Client: The target is a DUF6891 domain-containing protein from Actinoplanes, possibly a single domain of it. Its site combines helix, strand and loop residues, and the binder is a 63-residue minibinder.

Target sequence: MTGTDRERLDTALANLRGQGVAVVVDLSGSSGVRDWDHADYLKAAATAGTGRWVGTHVGCDEHRGAYWDADGTLRYGHTNKPVTEVWLHHSHPEVARLLVDALAAAGLAVSWDGNPDSSVLLALAGGR

Starting binder: GISKEEFMRKVEERAREAKASGSMSIVEVIDSLAKENFGDDPTSEEERMIPDGLGKANRIFNQ

Predicted starting complex, target first:
Amino acid sequence: MTGTDRERLDTALANLRGQGVAVVVDLSGSSGVRDWDHADYLKAAATAGTGRWVGTHVGCDEHRGAYWDADGTLRYGHTNKPVTEVWLHHSHPEVARLLVDALAAAGLAVSWDGNPDSSVLLALAGGR
Amino acid sequence: GISKEEFMRKVEERAREAKASGSMSIVEVIDSLAKENFGDDPTSEEERMIPDGLGKANRIFNQ
């Protein structure tokens, strides 16, 4: 297995951007999720001249974002536990399909039930 | 708390009304519903509903 989860994710998201999808990613320790930064998805899409977007979300009751540790592990910002699930939100079901394909092509474990109202689940093994 | 199915139904209803009347933007639809149903300290499940709701409202506005 080559590369880290960070590198694989970056590859998949670059693939999506190359297909004309606006991608908003904040997996750092910044607090974006709890402030409902959802307007940023629409702004990014408008700036790119598209109605197609993907955004990320890692929040939970005791966690408020994530950061990439020096060892390449994604960790929750205030517990430092490894993140094993990342939810990826989308503007359209056809964008969700592109996202699933890009993540799988990059070697990441991904699932989606096909429902337009469902986000895409990225499963991380906690590896570097 | 409110189920995802119920939240998404509320999003559809308000987004359709907002589109027809011009009364709210996509963001205003989602912000108002999040405030009404989740308050100031949503659970992680509730937080995940917000961007899914944004996607649905966006699709409705652009139908």

How do they meet?

Consultant: Every structure and outcome here is a prediction, as none of these binders has been made or assayed. The binder's third helix supplies most of the interface, lying against the target's H38, Y41, L42 and H89 and reaching the loops bearing S91, H92, P116 and D117. Helix 1 also meets the target's D117, and helix 2 touches its A39 and L42.

Client: The first variant combines I30R and K56R. I30, in helix 2, has no stable target contact, while K56, in helix 3, forms a salt bridge with the target's D117. What happens?

Consultant: It ranks lower, so the start remains the working design. The variant has no reliable placement on the target, which leaves no contacts to show which mutation is responsible.

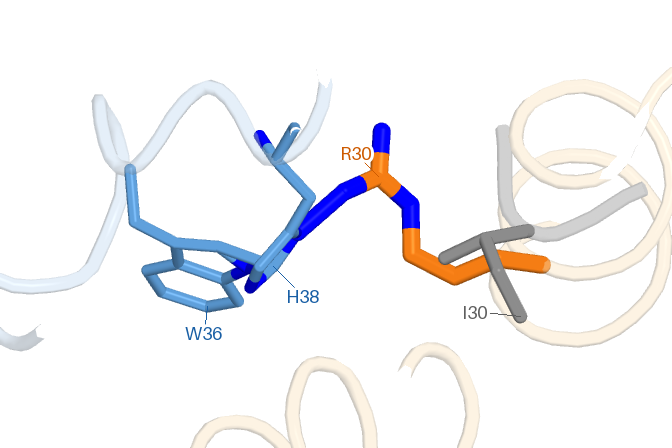
I30R is shown near the target's W36 and H38, with the old side chain gray, the new one orange and target residues blue. Only one of the repeated predictions is pictured each time, with dashes for its possible hydrogen bonds; a bond that most other predictions lack is treated as absent in the text.

Client: What about K4R with L54F? K4, in helix 1, hydrogen-bonds to the target's D117 backbone, and L54, in helix 3, rests against its H38, Y41 and L42.

Consultant: The calculation disfavors the pair. R4 keeps the backbone bond, while F54 trades the target's Y41 for W53. A rigid ring may fit this patch less well than leucine, though its effect is not isolated.

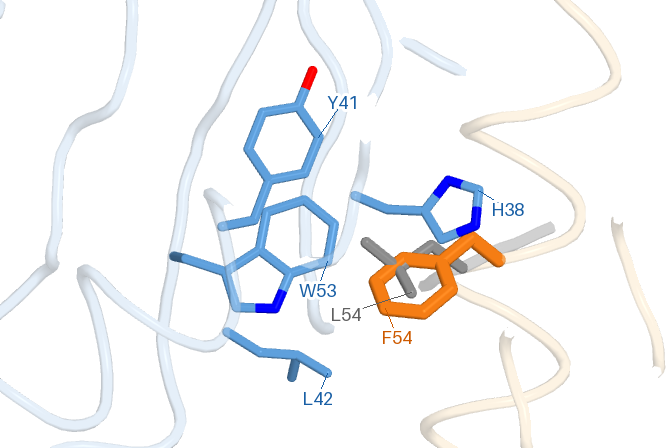
L54F is shown with the target's H38, Y41, L42 and W53.

Client: P51A and N62E are both in helix 3. P51 touches the target's H89, and N62 has no lasting partner. How do they fare?

Consultant: This variant ranks far higher and becomes the working design. A51 still touches H89, and E62 lies against the target's H92 and hydrogen-bonds to it. The binder's R48 gains packing with H89, and its D52 with the target's D117. Removing proline probably makes the helix more regular, and glutamate reaches farther than asparagine; either could account for the gain.

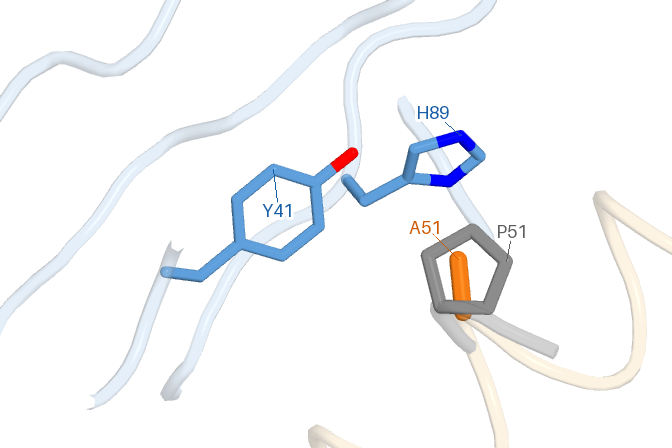
P51A is shown beside the target's Y41 and H89.

Client: Next is S44P with E62N. S44, early in helix 3, hydrogen-bonds to the target's G59 and D61, and E62 has that bond to H92.

Consultant: The result ranks far lower. P44 rests on the target's C60 and D61 without hydrogen bonds, N62 lets go of H92, and the binder's R48 loses H89. Proline has neither a hydroxyl nor a backbone NH, so lost polar contacts at either end of the helix may be the cause.

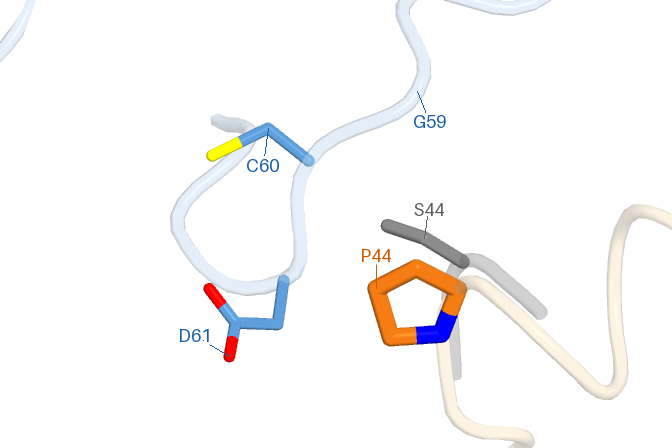
S44P is shown with the target's G59, C60 and D61.

Client: And G55F with R59Y, in helix 3? G55 grazes the target's W53, H90 and S91. R59 lies along its S91, H92 and P116, bonds to the S91 and P116 backbones, and forms a salt bridge with D117.

Consultant: They are strongly disfavored by the calculation, and no dependable bound arrangement emerges. Phenylalanine may not fit where glycine sits, and tyrosine cannot supply arginine's charge or its spread of hydrogen-bond donors.

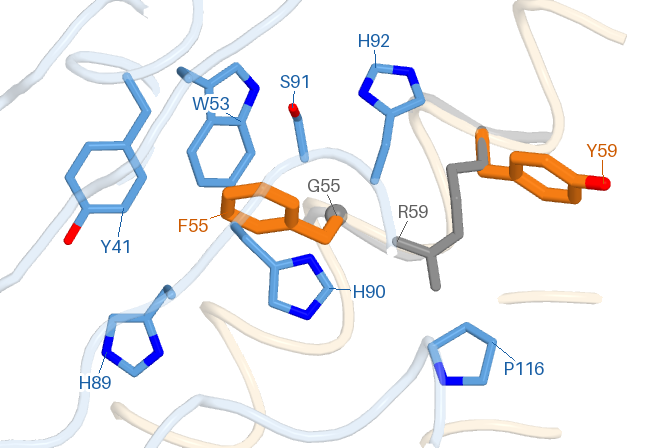
G55F and R59Y are laid onto the earlier design's pose, near the target's W53, H90, S91, H92 and P116.

Client: How about M8I and N58Q? M8, in helix 1, touches the target's D117. N58, in helix 3, only skims its L42, G51, W53, S91 and H92.

Consultant: The calculation favors this variant, and both mutations carry forward. I8 keeps the D117 contact, while Q58 hydrogen-bonds to W53 and the G51 backbone. The extra methylene plausibly brings the amide within reach, although I8 may contribute too.

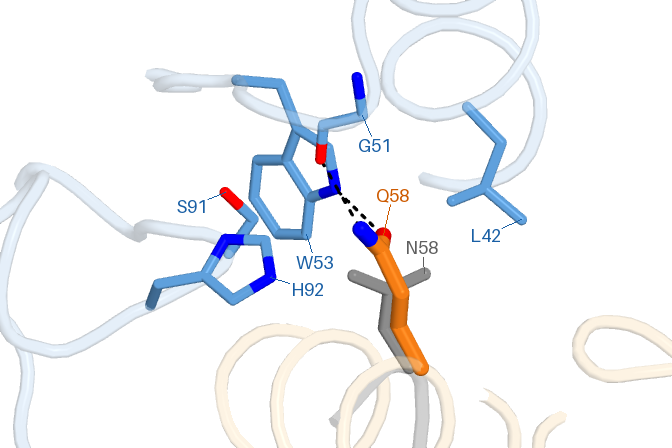
N58Q is shown among the target's L42, G51, W53, S91 and H92.

Client: Now take A34Q with R59V. A34, in helix 2, has no regular target contact, whereas R59 engages the target's S91, H92, P116 and D117.

Consultant: That ranks far lower, and the binder cannot be placed with confidence. Valine is short and uncharged, so losing arginine's network is the likely explanation, though Q34 may share the cost.

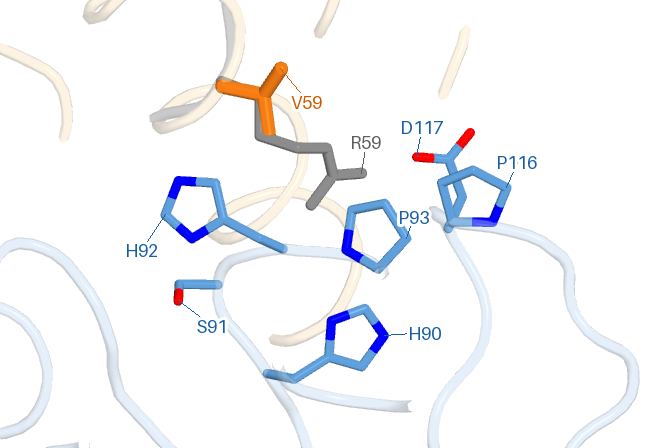
R59V is laid onto the earlier design's pose, near the target's S91, H92, P116 and D117.

Client: What do V27E and Q58E do? V27, in helix 2, sits against the target's A39, and Q58 bonds to its G51 and W53.

Consultant: Together they are heavily disfavored. E27 touches the target's L42 instead, E58 keeps W53 but loses the G51 bond, and the binder's D52 stops packing against D117. Glutamate cannot donate a hydrogen bond to a backbone carbonyl as glutamine can, and a charge beside leucine may also be costly.

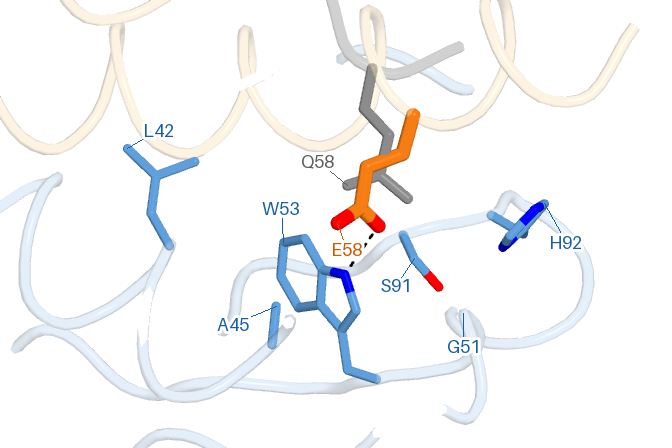
Q58E is shown with target residues including L42, G51 and W53.

Client: Consider R48Y and L54W, in helix 3. R48 lies against the target's H57, W87 and H89, and L54 now against its Y41, L42 and W53.

Consultant: This pair ranks lower than the working design. Y48 keeps the same partners, but W54 loses Y41, the binder shifts, and its D52 loses packing with the target's D117. As with phenylalanine, a large ring at 54 may be the wrong shape for the patch.

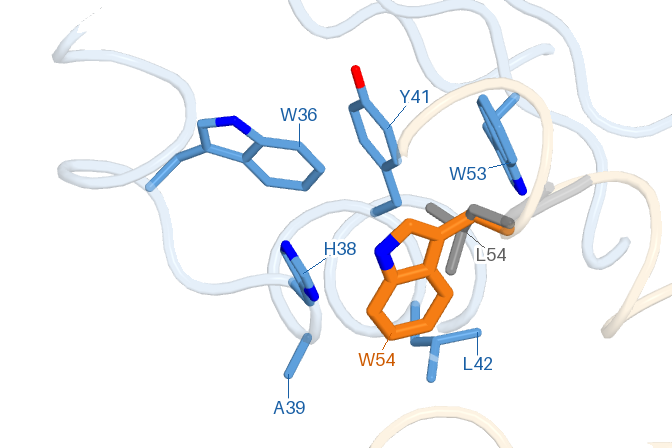
L54W is shown with target residues including H38, Y41, L42 and W53.

Client: What of S44H with I50K, also in helix 3? S44 currently touches the target's G59 and C60 and bonds to C60 and D61. I50 just brushes its H38.

Consultant: The ranking is essentially unchanged, so the working design stays. H44 lies along the target's H57, V58 and G59 and bonds to the G59 backbone, K50 still only brushes H38, and the binder's D52 loses its D117 packing. The new loop contacts may simply offset those lost.

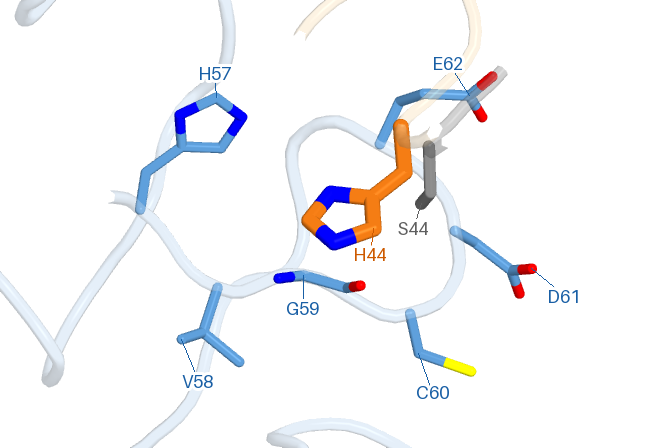
S44H is shown along target residues including H57, V58, G59, C60 and D61.

Client: And D31Q with K56R? D31, in helix 2, hydrogen-bonds to the target's H38, and K56 both touches and pairs with its D117.

Consultant: The calculation has no real preference, and neither mutation is kept. Q31 moves to the target's D35 and W36, and R56 preserves the salt bridge. Either positive residue seems acceptable at 56, which points to I30R as the likelier problem in the first variant.

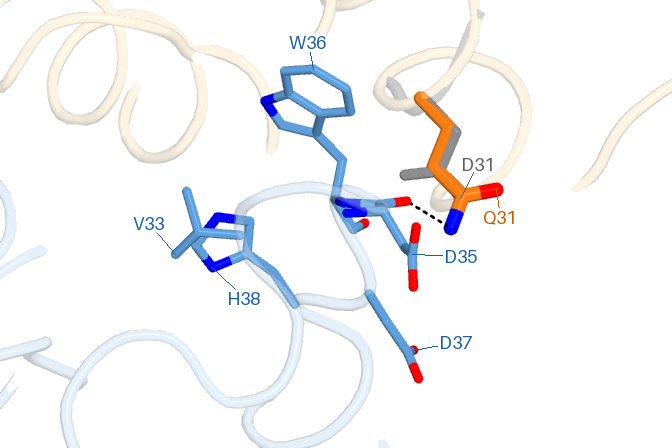
D31Q is shown near the target's V33, D35, W36, D37 and H38.

Client: Next come A51H and Q58Y. A51 touches the target's H89, and Q58 bonds to its G51 and W53.

Consultant: The variant ranks lower, despite broader contact. H51 adds the target's Y41 and H57. Y58 spreads over L42, G51, W53, S91 and H92, keeping the G51 bond but not the one to W53, and the binder's D52 gains the target's S118 and S119. Crowding or the missing bond may outweigh these additions, but the contacts do not settle it.

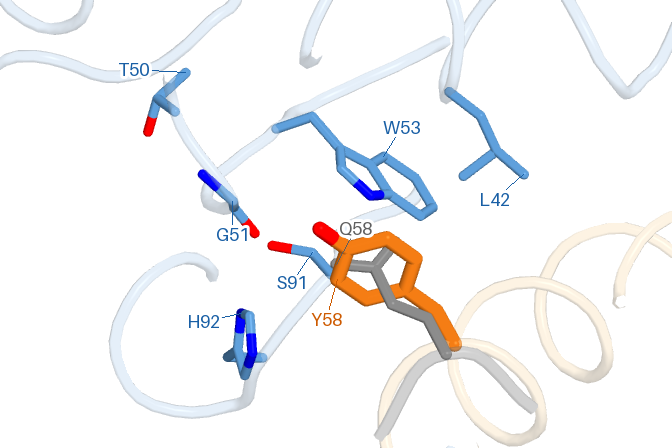
Q58Y is shown among the target's L42, T50, G51, W53, S91 and H92.

Client: How does D31A with S44D compare? D31 bonds to the target's H38, and S44 to its C60 and D61.

Consultant: It is favored by the calculation and becomes the working design. The contacts do not explain why: A31 scarcely reaches the target's W36, and D44 sits near the like-charged D61. Aspartate often stabilizes the start of a helix and alanine suits helices, so the benefit might lie within the binder's fold.

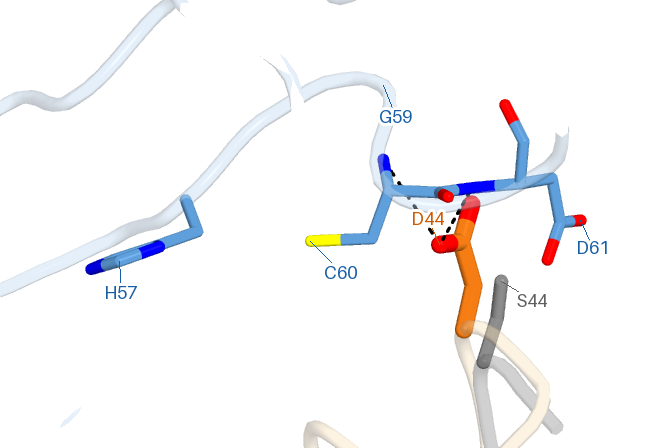
S44D is shown with the target's H57, G59, C60 and D61.

Client: What about A34Q with A51V? A34 still has no consistent partner, and A51 rests on the target's H89.

Consultant: These rank lower. Q34 only grazes the target's D35 and H38, while V51 meets its V33, Y41, W53 and H89. Branched valine is less suited to a helix and may crowd this spot, though Q34 cannot be excluded.

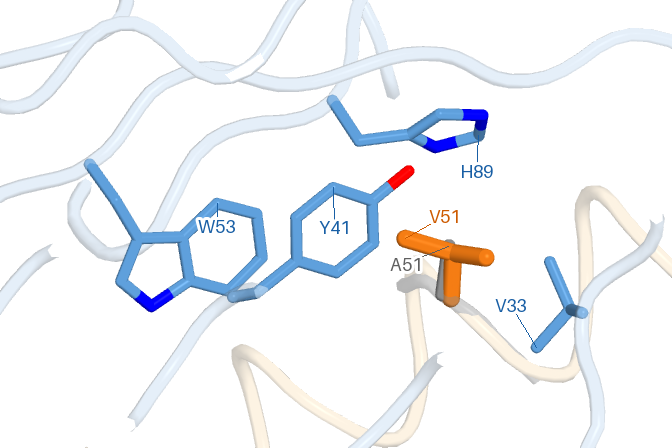
A51V is shown among the target's V33, Y41, W53 and H89.

Client: Take P42R and Q58T. P42, in the loop before helix 3, touches the target's V33, and Q58 retains its bonds to G51 and W53.

Consultant: The calculation disfavors them. R42 bonds to the target's G32 backbone, T58 makes only glancing contact, and the binder's D52 switches its hydrogen bond from the target's H89 to S119. Threonine, like asparagine, is probably too short at 58.

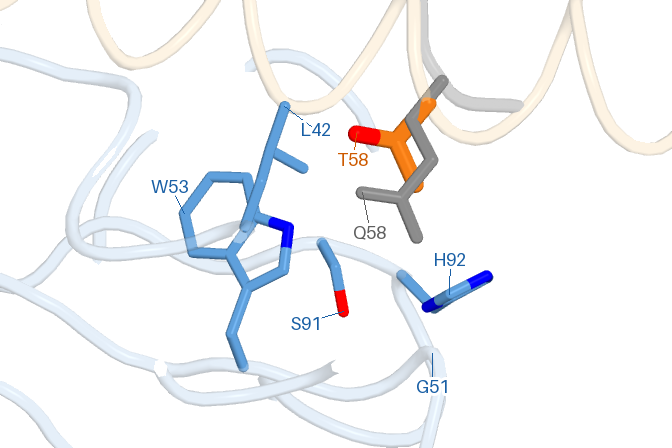
Q58T is shown with the target's L42, G51, W53, S91 and H92.

Client: And I26H with D44M? I26, in helix 2, leans on the target's L42, and D44 is close to its D61.

Consultant: The combination ranks lower. H26 has no sustained target contact, while M44 lies against the target's H57 and G59. The binder's V27, I50 and D52 gain contacts with L42, Y41 and S119, respectively. These apparently fail to make up for losing isoleucine's packing or aspartate's possible support of the helix.

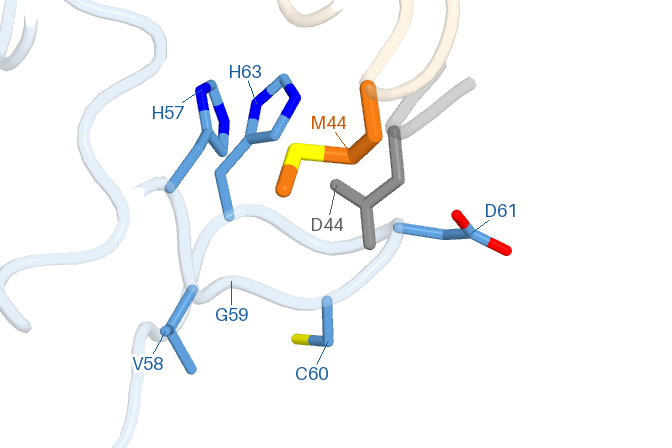
D44M is shown near target residues including H57, G59 and D61.

Client: Which design is best overall?

Consultant: The one carrying M8I, D31A, S44D, P51A, N58Q and N62E. It ranks far higher than the start, and its interface is confidently predicted.

Final binder: GISKEEFIRKVEERAREAKASGSMSIVEVIASLAKENFGDDPTDEEERMIADGLGKAQRIFEQ

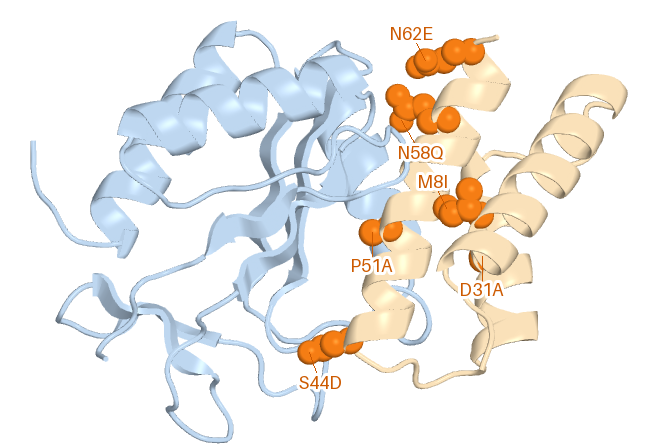
The whole final complex is shown with the target pale blue, the binder pale orange and side chains that differ from the start as orange spheres.

Client: So what does this target want from a binder?

Consultant: The predictions favor an interface carried by helix 3, though paired mutations make each preference an inference. They favor arginine at 59 for the target's S91 and P116 backbones and D117, glutamine at 58 for its G51 and W53, and glutamate at 62 for its H92. A positive side chain at 56 also suits D117.

For packing, they favor alanine at 51 against the target's H89, leucine at 54 against its Y41, L42 and W53, and room left by glycine at 55. Aliphatic residues at 26 and 27 cover the target's L42 and A39. Aspartate at 44 is favored together with alanine at 31, for uncertain reasons.

The predictions argue against replacing the binder's R59, and against proline at 44 or 51, larger side chains at 51, 54 or 55, and short, acidic or aromatic substitutes at 58. Side chains with suitable reach and hydrogen-bonding groups tend to rank higher than ones that merely touch more of the target.